Fitting a minibinder to an SCP-2 family protein

The surface this binder covers is a largely helical, oily patch, where phenylalanine, methionine and isoleucine sit among a few polar side chains. It belongs to an SCP-2 sterol transfer family protein from Actinomycetota.

Target sequence: MEKYPFLSPEWIERVRDIRQAYSVQSDTPSVDVAIRMNQIVTDVPFGDSEVKIYIDSSEGFIDIELGELEDAEITIRIDYETAKSIFVDLDFQVAMTAFMAGKIRVTGDFTKLIALQSAFSPESLSPNEIVAKIKDLTS

Starting binder: PSRRARRRYRAQQKRVVALFRKNGLPEPAENIRSAYEVLSKKDTPASRVLYRMMAETERYFNQ

Predicted starting complex, target first:
Amino acid sequence: MEKYPFLSPEWIERVRDIRQAYSVQSDTPSVDVAIRMNQIVTDVPFGDSEVKIYIDSSEGFIDIELGELEDAEITIRIDYETAKSIFVDLDFQVAMTAFMAGKIRVTGDFTKLIALQSAFSPESLSPNEIVAKIKDLTS
Amino acid sequence: PSRRARRRYRAQQKRVVALFRKNGLPEPAENIRSAYEVLSKKDTPASRVLYRMMAETERYFNQ
Repeated sequence: MEKYPFLSPEWIERVRDIRQAYSVQSDTPSVDVAIRMNQIVTDVPFGDSEVKIYIDSSEGFIDIELGELEDAEITIRIDYETAKSIFVDLDFQVAMTAFMAGKIRVTGDFTKLIALQSAFSPESLSPNEIVAKIKDLTS
Repeated sequence: PSRRARRRYRAQQKRVVALFRKNGLPEPAENIRSAYEVLSKKDTPASRVLYRMMAETERYFNQ
């Protein structure tokens, strides 16, 4: 199976393909609140060492794309390896440790981050197939 | 949530906010404090995530 670096343009395209293939499983998003969020990922091992991505659920579906929203409600700054552990490996212990150590910087409406996390928690989703596919294509 | 549960969550809030402030993290402390004010009003998936995360945070700081 071909693999792509986490957050590379090719990785974003493949993840979009996976999301679109699984959109049929639910006609509505699992998120209770519409959110527009920027993430600044630092210490990236390619390109300019920094990657900006955004998450936009304001249209009823969750979009994850390279770039940034001018009017984001929340911005998260996080290093590459920590982001990879959270996004690909779903290692929430790493997420909590990084947050408690001040390695995850959150500005804006923090309650929307909590609401978003509840929509993607193990209690709310059965992400194993999607997670496995994303993990399999990630280097 | 029950009256007893609300008392537990208020107590948890005070402890966790104090732990973040003591450890030099006043911005996260304020984010957490305000999240309790909004999310503790009703038992929802988001409120349950908050309470679980903060219980784990306490365990981390107390190790």

The binder has 63 residues in three helices, so every higher residue number here belongs to the target. Helix 1 meets target F99 and M100, helix 2 runs past F99, F110, T111 and I114, and helix 3 stretches from S118 to M100. Each trial mutates the template, meaning the best design so far. All structures and binding effects here are computed, not measured.

Which way does predicted binding move with N to V at position 31 and T to M at position 57? Sharply downward. In the template, N31 on helix 2 rests against target F110, and T57 on helix 3 against M100. The variant cannot be placed reliably, and neither mutation can be singled out.

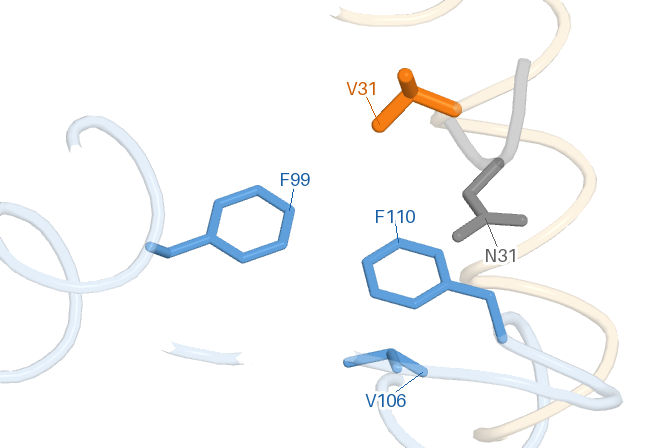
N to V at position 31, overlaid on the earlier pose, with the old side chain gray, the new one orange and target F99, V106 and F110 blue. Dashes in these pictures mark polar contacts in a single prediction; the description keeps to bonds found in a majority of the models.

Do P to K at position 45 and V to I at position 49 give better predicted affinity than the template has? No, poorer affinity. On helix 3, P45 grazes target S118, while V49 sits against I114, Q117 and S118. Isoleucine may crowd that spot, but there is no dependable model of the new complex to check.

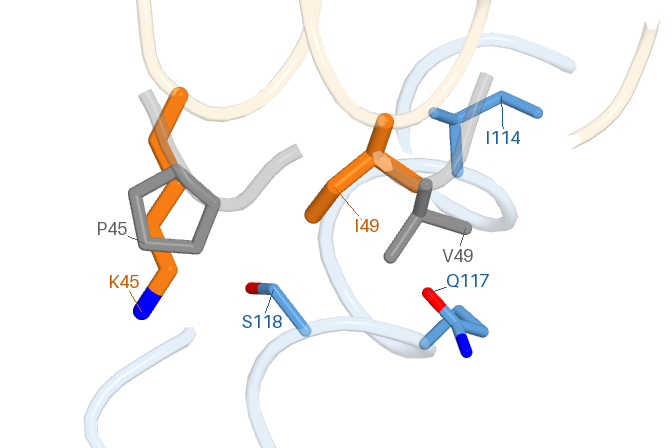
V to I at position 49 and P to K at position 45, with target I114, Q117 and S118.

Is the variant with A to L at position 35 and E to D at position 56 predicted to bind more strongly? No, it appears far weaker, and its placement is uncertain. A35 on helix 2 lies against target F110, while E56 on helix 3 has no regular partner. Leucine may need more room than F110 leaves, though aspartate, a poor helix former, could also contribute.

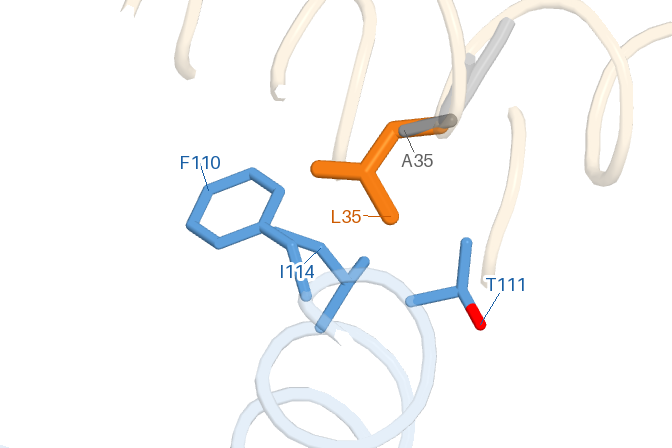
A to L at position 35, overlaid on the earlier pose beside target F110, T111 and I114.

Where does modelled binding go with Y to H at position 9 and K to R at position 22? Upward, and both mutations enter the template. Neither helix 1 position keeps in contact with the target before or after, so the contacts do not explain the gain.

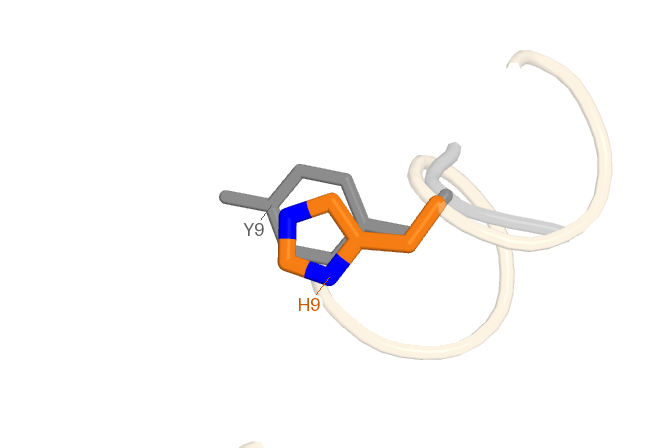
Y to H at position 9, with no target residue near enough to draw.

Do V to I at position 38 and M to G at position 54 improve expected affinity? Yes, greatly, and both are kept. Position 38 on helix 2 still meets target T111, now with a larger side chain, while position 54 on helix 3 stays off the interface. Nearby, binder M53 gains F99 and F110, and E56 reaches M100 as F61 leaves it. Helix 3 may be settling differently, but either mutation could be responsible.

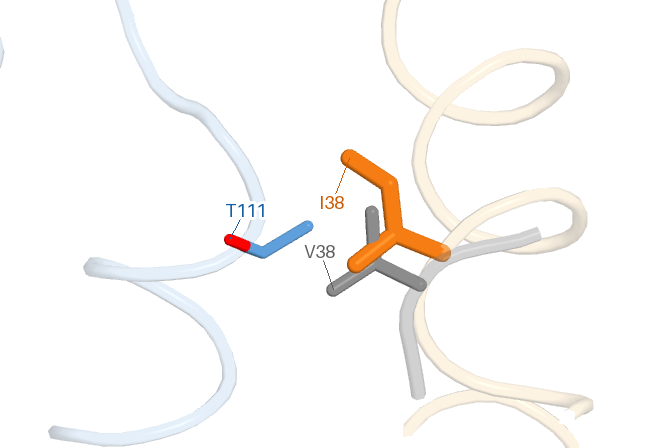
V to I at position 38, beside target T111.

Is binding predicted to strengthen with P to Q at position 28 and M to L at position 53? Yes, it appears stronger, and this becomes the template. Q28 on helix 2 keeps proline's contact with target F99 and adds a hydrogen bond to the I104 backbone. L53 on helix 3 retains M96, F99 and F110 but gives up I114. Both the new bond and the less flexible leucine are plausible contributors.

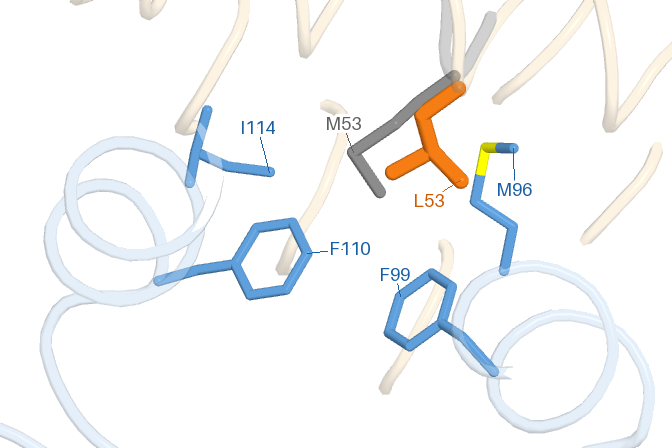
M to L at position 53, among target M96, F99, F110 and I114.

In which direction do V to F at position 49 and L to R at position 50 move computed binding? Downward. V49 nestles among target F92, I114, Q117 and S118, whereas phenylalanine keeps only I114. Arginine loses the light touch of L50 on I114, and binder L53 parts from F99 and F110. The bulky ring may be propping helix 3 away.

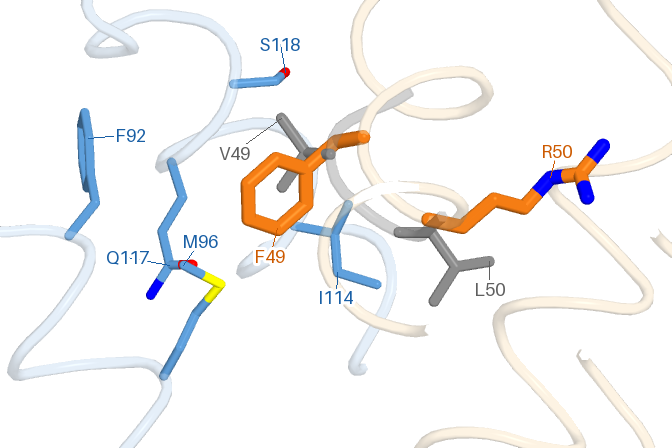
V to F at position 49 and L to R at position 50, with target F92, M96, I114, Q117 and S118.

Do I to F at position 32 and A to E at position 35 give better predicted affinity? No, much poorer. On helix 2, position 32 loses its faint contact with target F110. Glutamate keeps F110 and adds T111, including a hydrogen bond to its backbone, but brings a negative charge close to target D109. Binder Q28 loses its bond to I104, I38 loses T111 and V49 loses Q117, so crowding and repulsion may outweigh the additions.

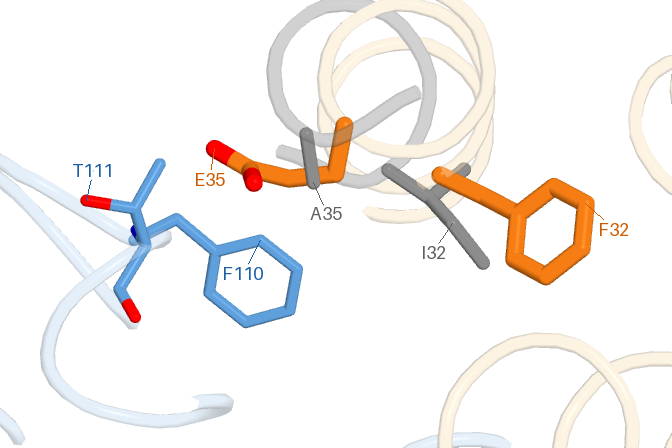
A to E at position 35 and I to F at position 32, with target F110 and T111.

Is the variant with E to A at position 27 and L to V at position 50 expected to bind more strongly? No, it appears comparable, so the template stays. E27 on helix 2 trades its salt bridge with target R105 for simple contact, position 50 still brushes I114, and binder N31 picks up F99. The salt bridge seems dispensable in this pairing.

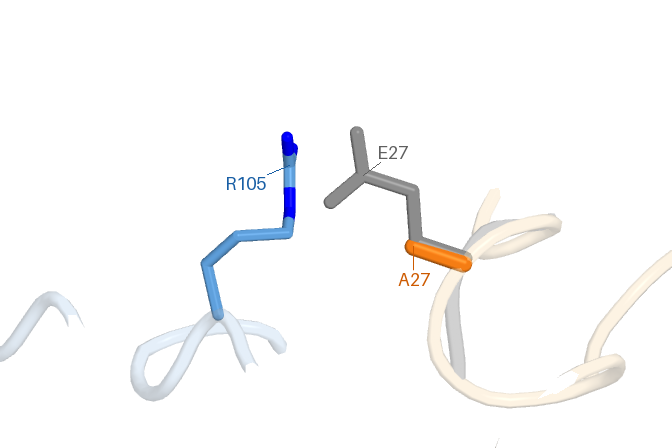
E to A at position 27, beside target R105.

Which way does predicted binding move with I to N at position 38 and P to G at position 45? It stays flat, and neither is kept. Asparagine loosens the contact with target T111, while the glycine backbone hydrogen bonds to S118, which proline only grazes. Binder R48 gains a salt bridge with E123, but L39 loses I114 and Y60 loses A101. Gains and losses may cancel.

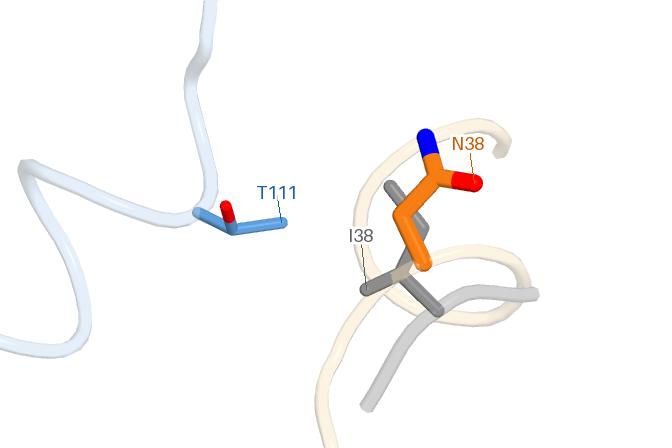
I to N at position 38, beside target T111.

Do A to R at position 35 and I to Y at position 38 raise modelled affinity above the template's? No, it falls far below. The old residues sit against target F110 and T111, and their much larger replacements leave no trustworthy bound arrangement. This face of helix 2 probably lies too close to the target for such bulk.

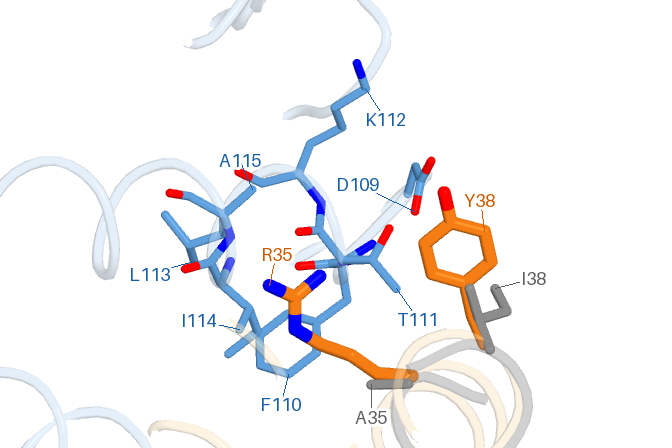
A to R at position 35 and I to Y at position 38, overlaid on the earlier pose beside target D109 through A115.

Is stronger binding predicted with I to V at position 32 and A to Q at position 46? No, it appears similar, and the template is unchanged. Valine meets target F99, where isoleucine skims F110. On helix 3, glutamine leans on A115, replacing alanine's glancing contacts with I114, A115 and S118. Both positions seem to allow some variation.

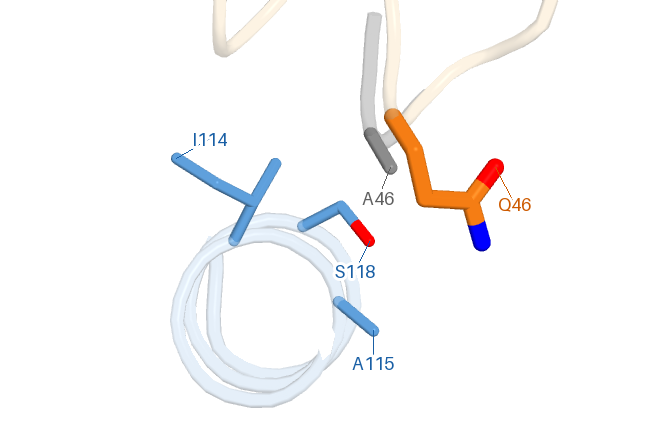
A to Q at position 46, with target I114, A115 and S118.

Where does computed binding go with K to P at position 14 and L to F at position 50? Downward. Phenylalanine engages target I114 more fully than leucine, and binder A46 gains A115, but E56 loses its packing against M100 and Y60 leaves A101. Position 14 stays off the interface, although proline there could distort helix 1.

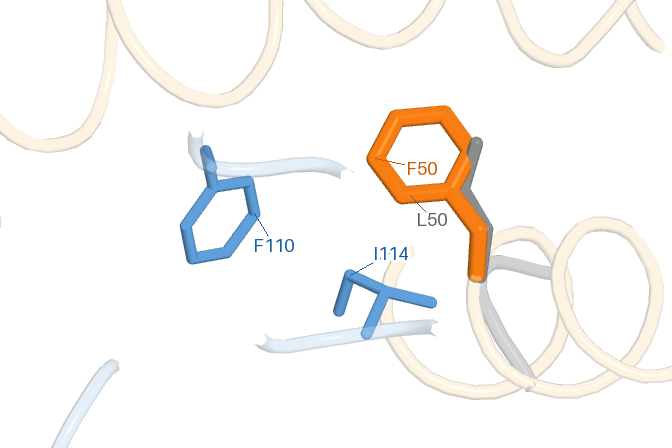
L to F at position 50, with target F110 and I114.

Do Q to A at position 28 and R to K at position 52 give better expected affinity? No, about equal, and neither carries forward. Alanine keeps target F99 but cannot bond to I104. On helix 3, R52 lies along F92 and M96, whereas lysine only just reaches M96. Binder L25 gains G102, which may compensate, but the I104 hydrogen bond does not look essential.

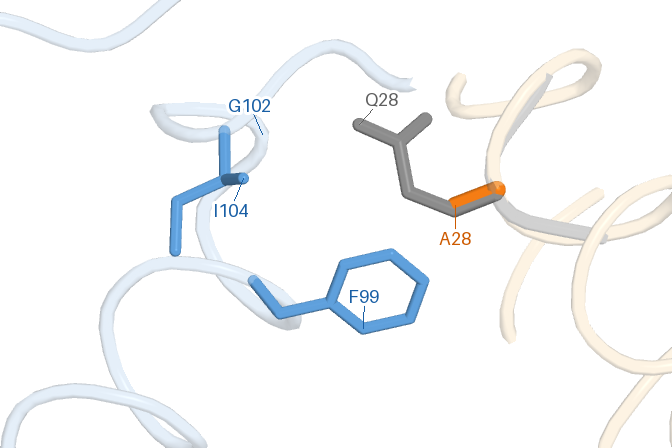
Q to A at position 28, with target F99, G102 and I104.

Is the variant with R to E at position 48 and L to F at position 53 predicted to bind more strongly? No, it appears comparable and is set aside. Position 48 on helix 3 has no lasting target contact with either charge. F53 keeps M96 and F99 and swaps F110 for M100, while binder R52 loses M96 and T57 loses M100. This oily patch seems to accept different hydrophobic shapes.

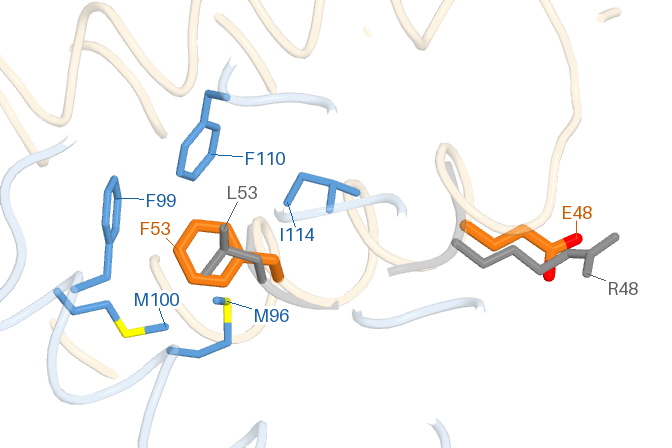
L to F at position 53 and R to E at position 48, with target M96, F99, M100, F110 and I114.

In which direction do R to V at position 52 and Y to L at position 60 move predicted binding? Downward. Valine keeps target F92 but misses M96, and leucine keeps M100 but misses A101. Binder L25 and F61 move onto M100, yet E56 leaves it and L53 loses F99 and F110. The shorter side chains may seat helix 3 less well.

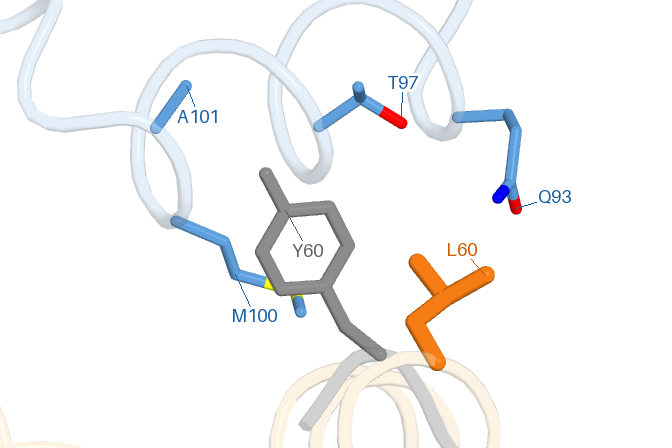
Y to L at position 60, with target Q93, T97, M100 and A101.

Do L to E at position 25 and F to I at position 61 improve computed affinity? No, it is much poorer, with no convincing placement on the target. L25, in the loop after helix 1, lightly touches target M100 and G102, and F61 on helix 3 brushes M100. Such slight contacts hardly explain the drop, so these oily residues may also support the binder's own fold.

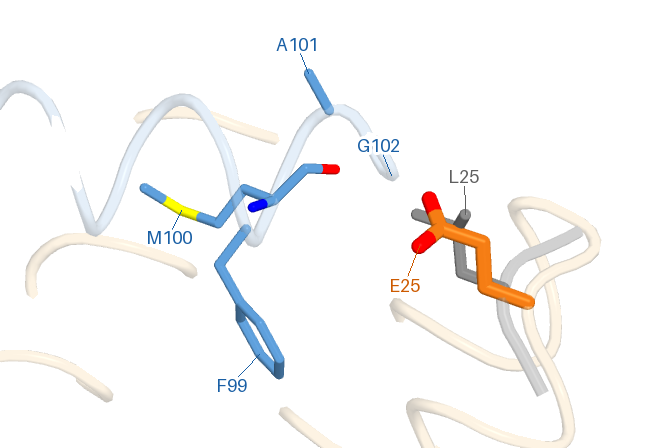
L to E at position 25, overlaid on the earlier pose beside target F99, M100, A101 and G102.

Is binding expected to strengthen with E to L at position 27 and R to D at position 52? No, it appears far weaker, and the bound geometry is unresolved. The mutations remove the salt bridge to target R105 and the long side chain covering F92 and M96. Since alanine is tolerated at 27, suspicion leans toward the short, charged aspartate beside oily residues, though it is not tested alone.

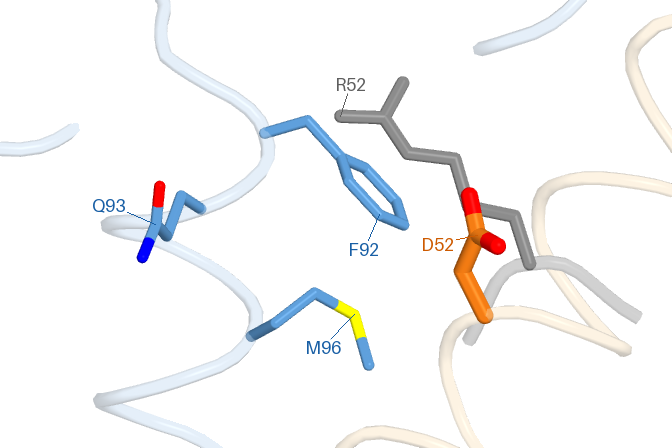
R to D at position 52, with target F92, Q93 and M96.

Which way does modelled binding move with N to Y at position 31 and A to W at position 46? Steeply downward. In the template, N31 touches target F110 and hydrogen bonds to the V106 backbone, while A46 makes only light contact. With the large rings, the binder shifts: tyrosine reaches from F99 to Q117, and tryptophan from Q117 to P122. Both form hydrogen bonds, but the V106 bond disappears, binder L39 loses T111, and V49 loses I114 and Q117. The new contacts apparently cost the original fit.

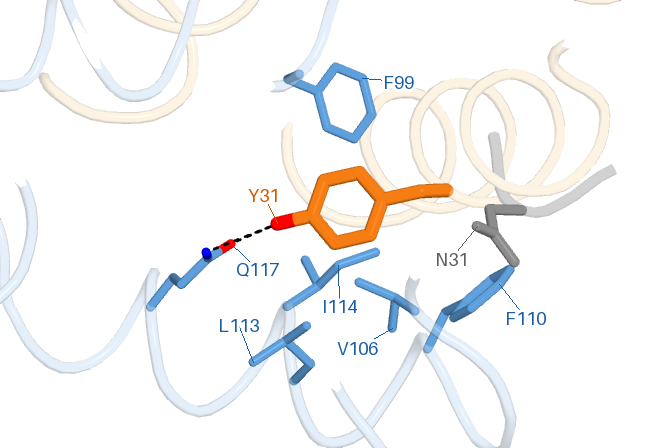
N to Y at position 31, with target F99, V106, F110, L113, I114 and Q117.

The best design overall comes from the sixth trial: PSRRARRRHRAQQKRVVALFRRNGLPEQAENIRSAYEILSKKDTPASRVLYRLGAETERYFNQ

It carries H9, R22, Q28, I38, L53 and G54, has a confidently modelled interface, and is predicted to bind far better than the start.

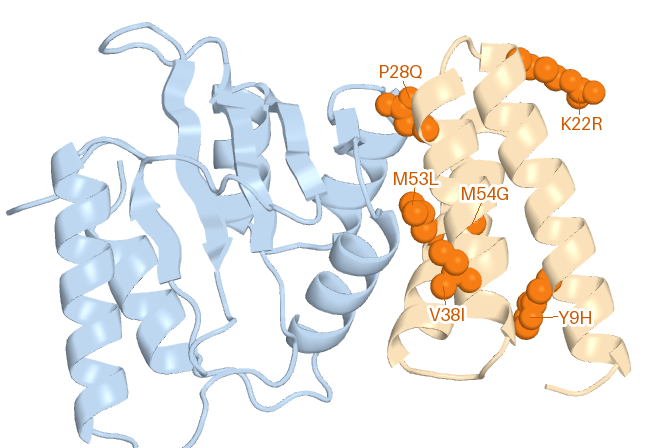
The final complex, with the target pale blue, the binder pale orange and side chains that differ from the start as orange spheres.

The predictions favor a binder that covers target F92, M96, F99, M100, F110 and I114 with closely fitting side chains. That means a small alanine at binder position 35, a compact valine at 49 and a hydrophobic residue such as leucine at 53, supported by F20, I38, L39 and T57. Long side chains suit 52, 56 and 60, where arginine, glutamate and tyrosine lay their carbon-rich parts over the target's methionines. Asparagine suits 31, where it bonds to the target backbone, while the polar links from 27 and 28 appear optional.

The predictions disfavor variants with bulk at 35 or 49, large rings at both 31 and 46, a short residue at 52, a charge at 25 or proline within helix 1. Because the mutations come in pairs, each of these preferences remains an inference.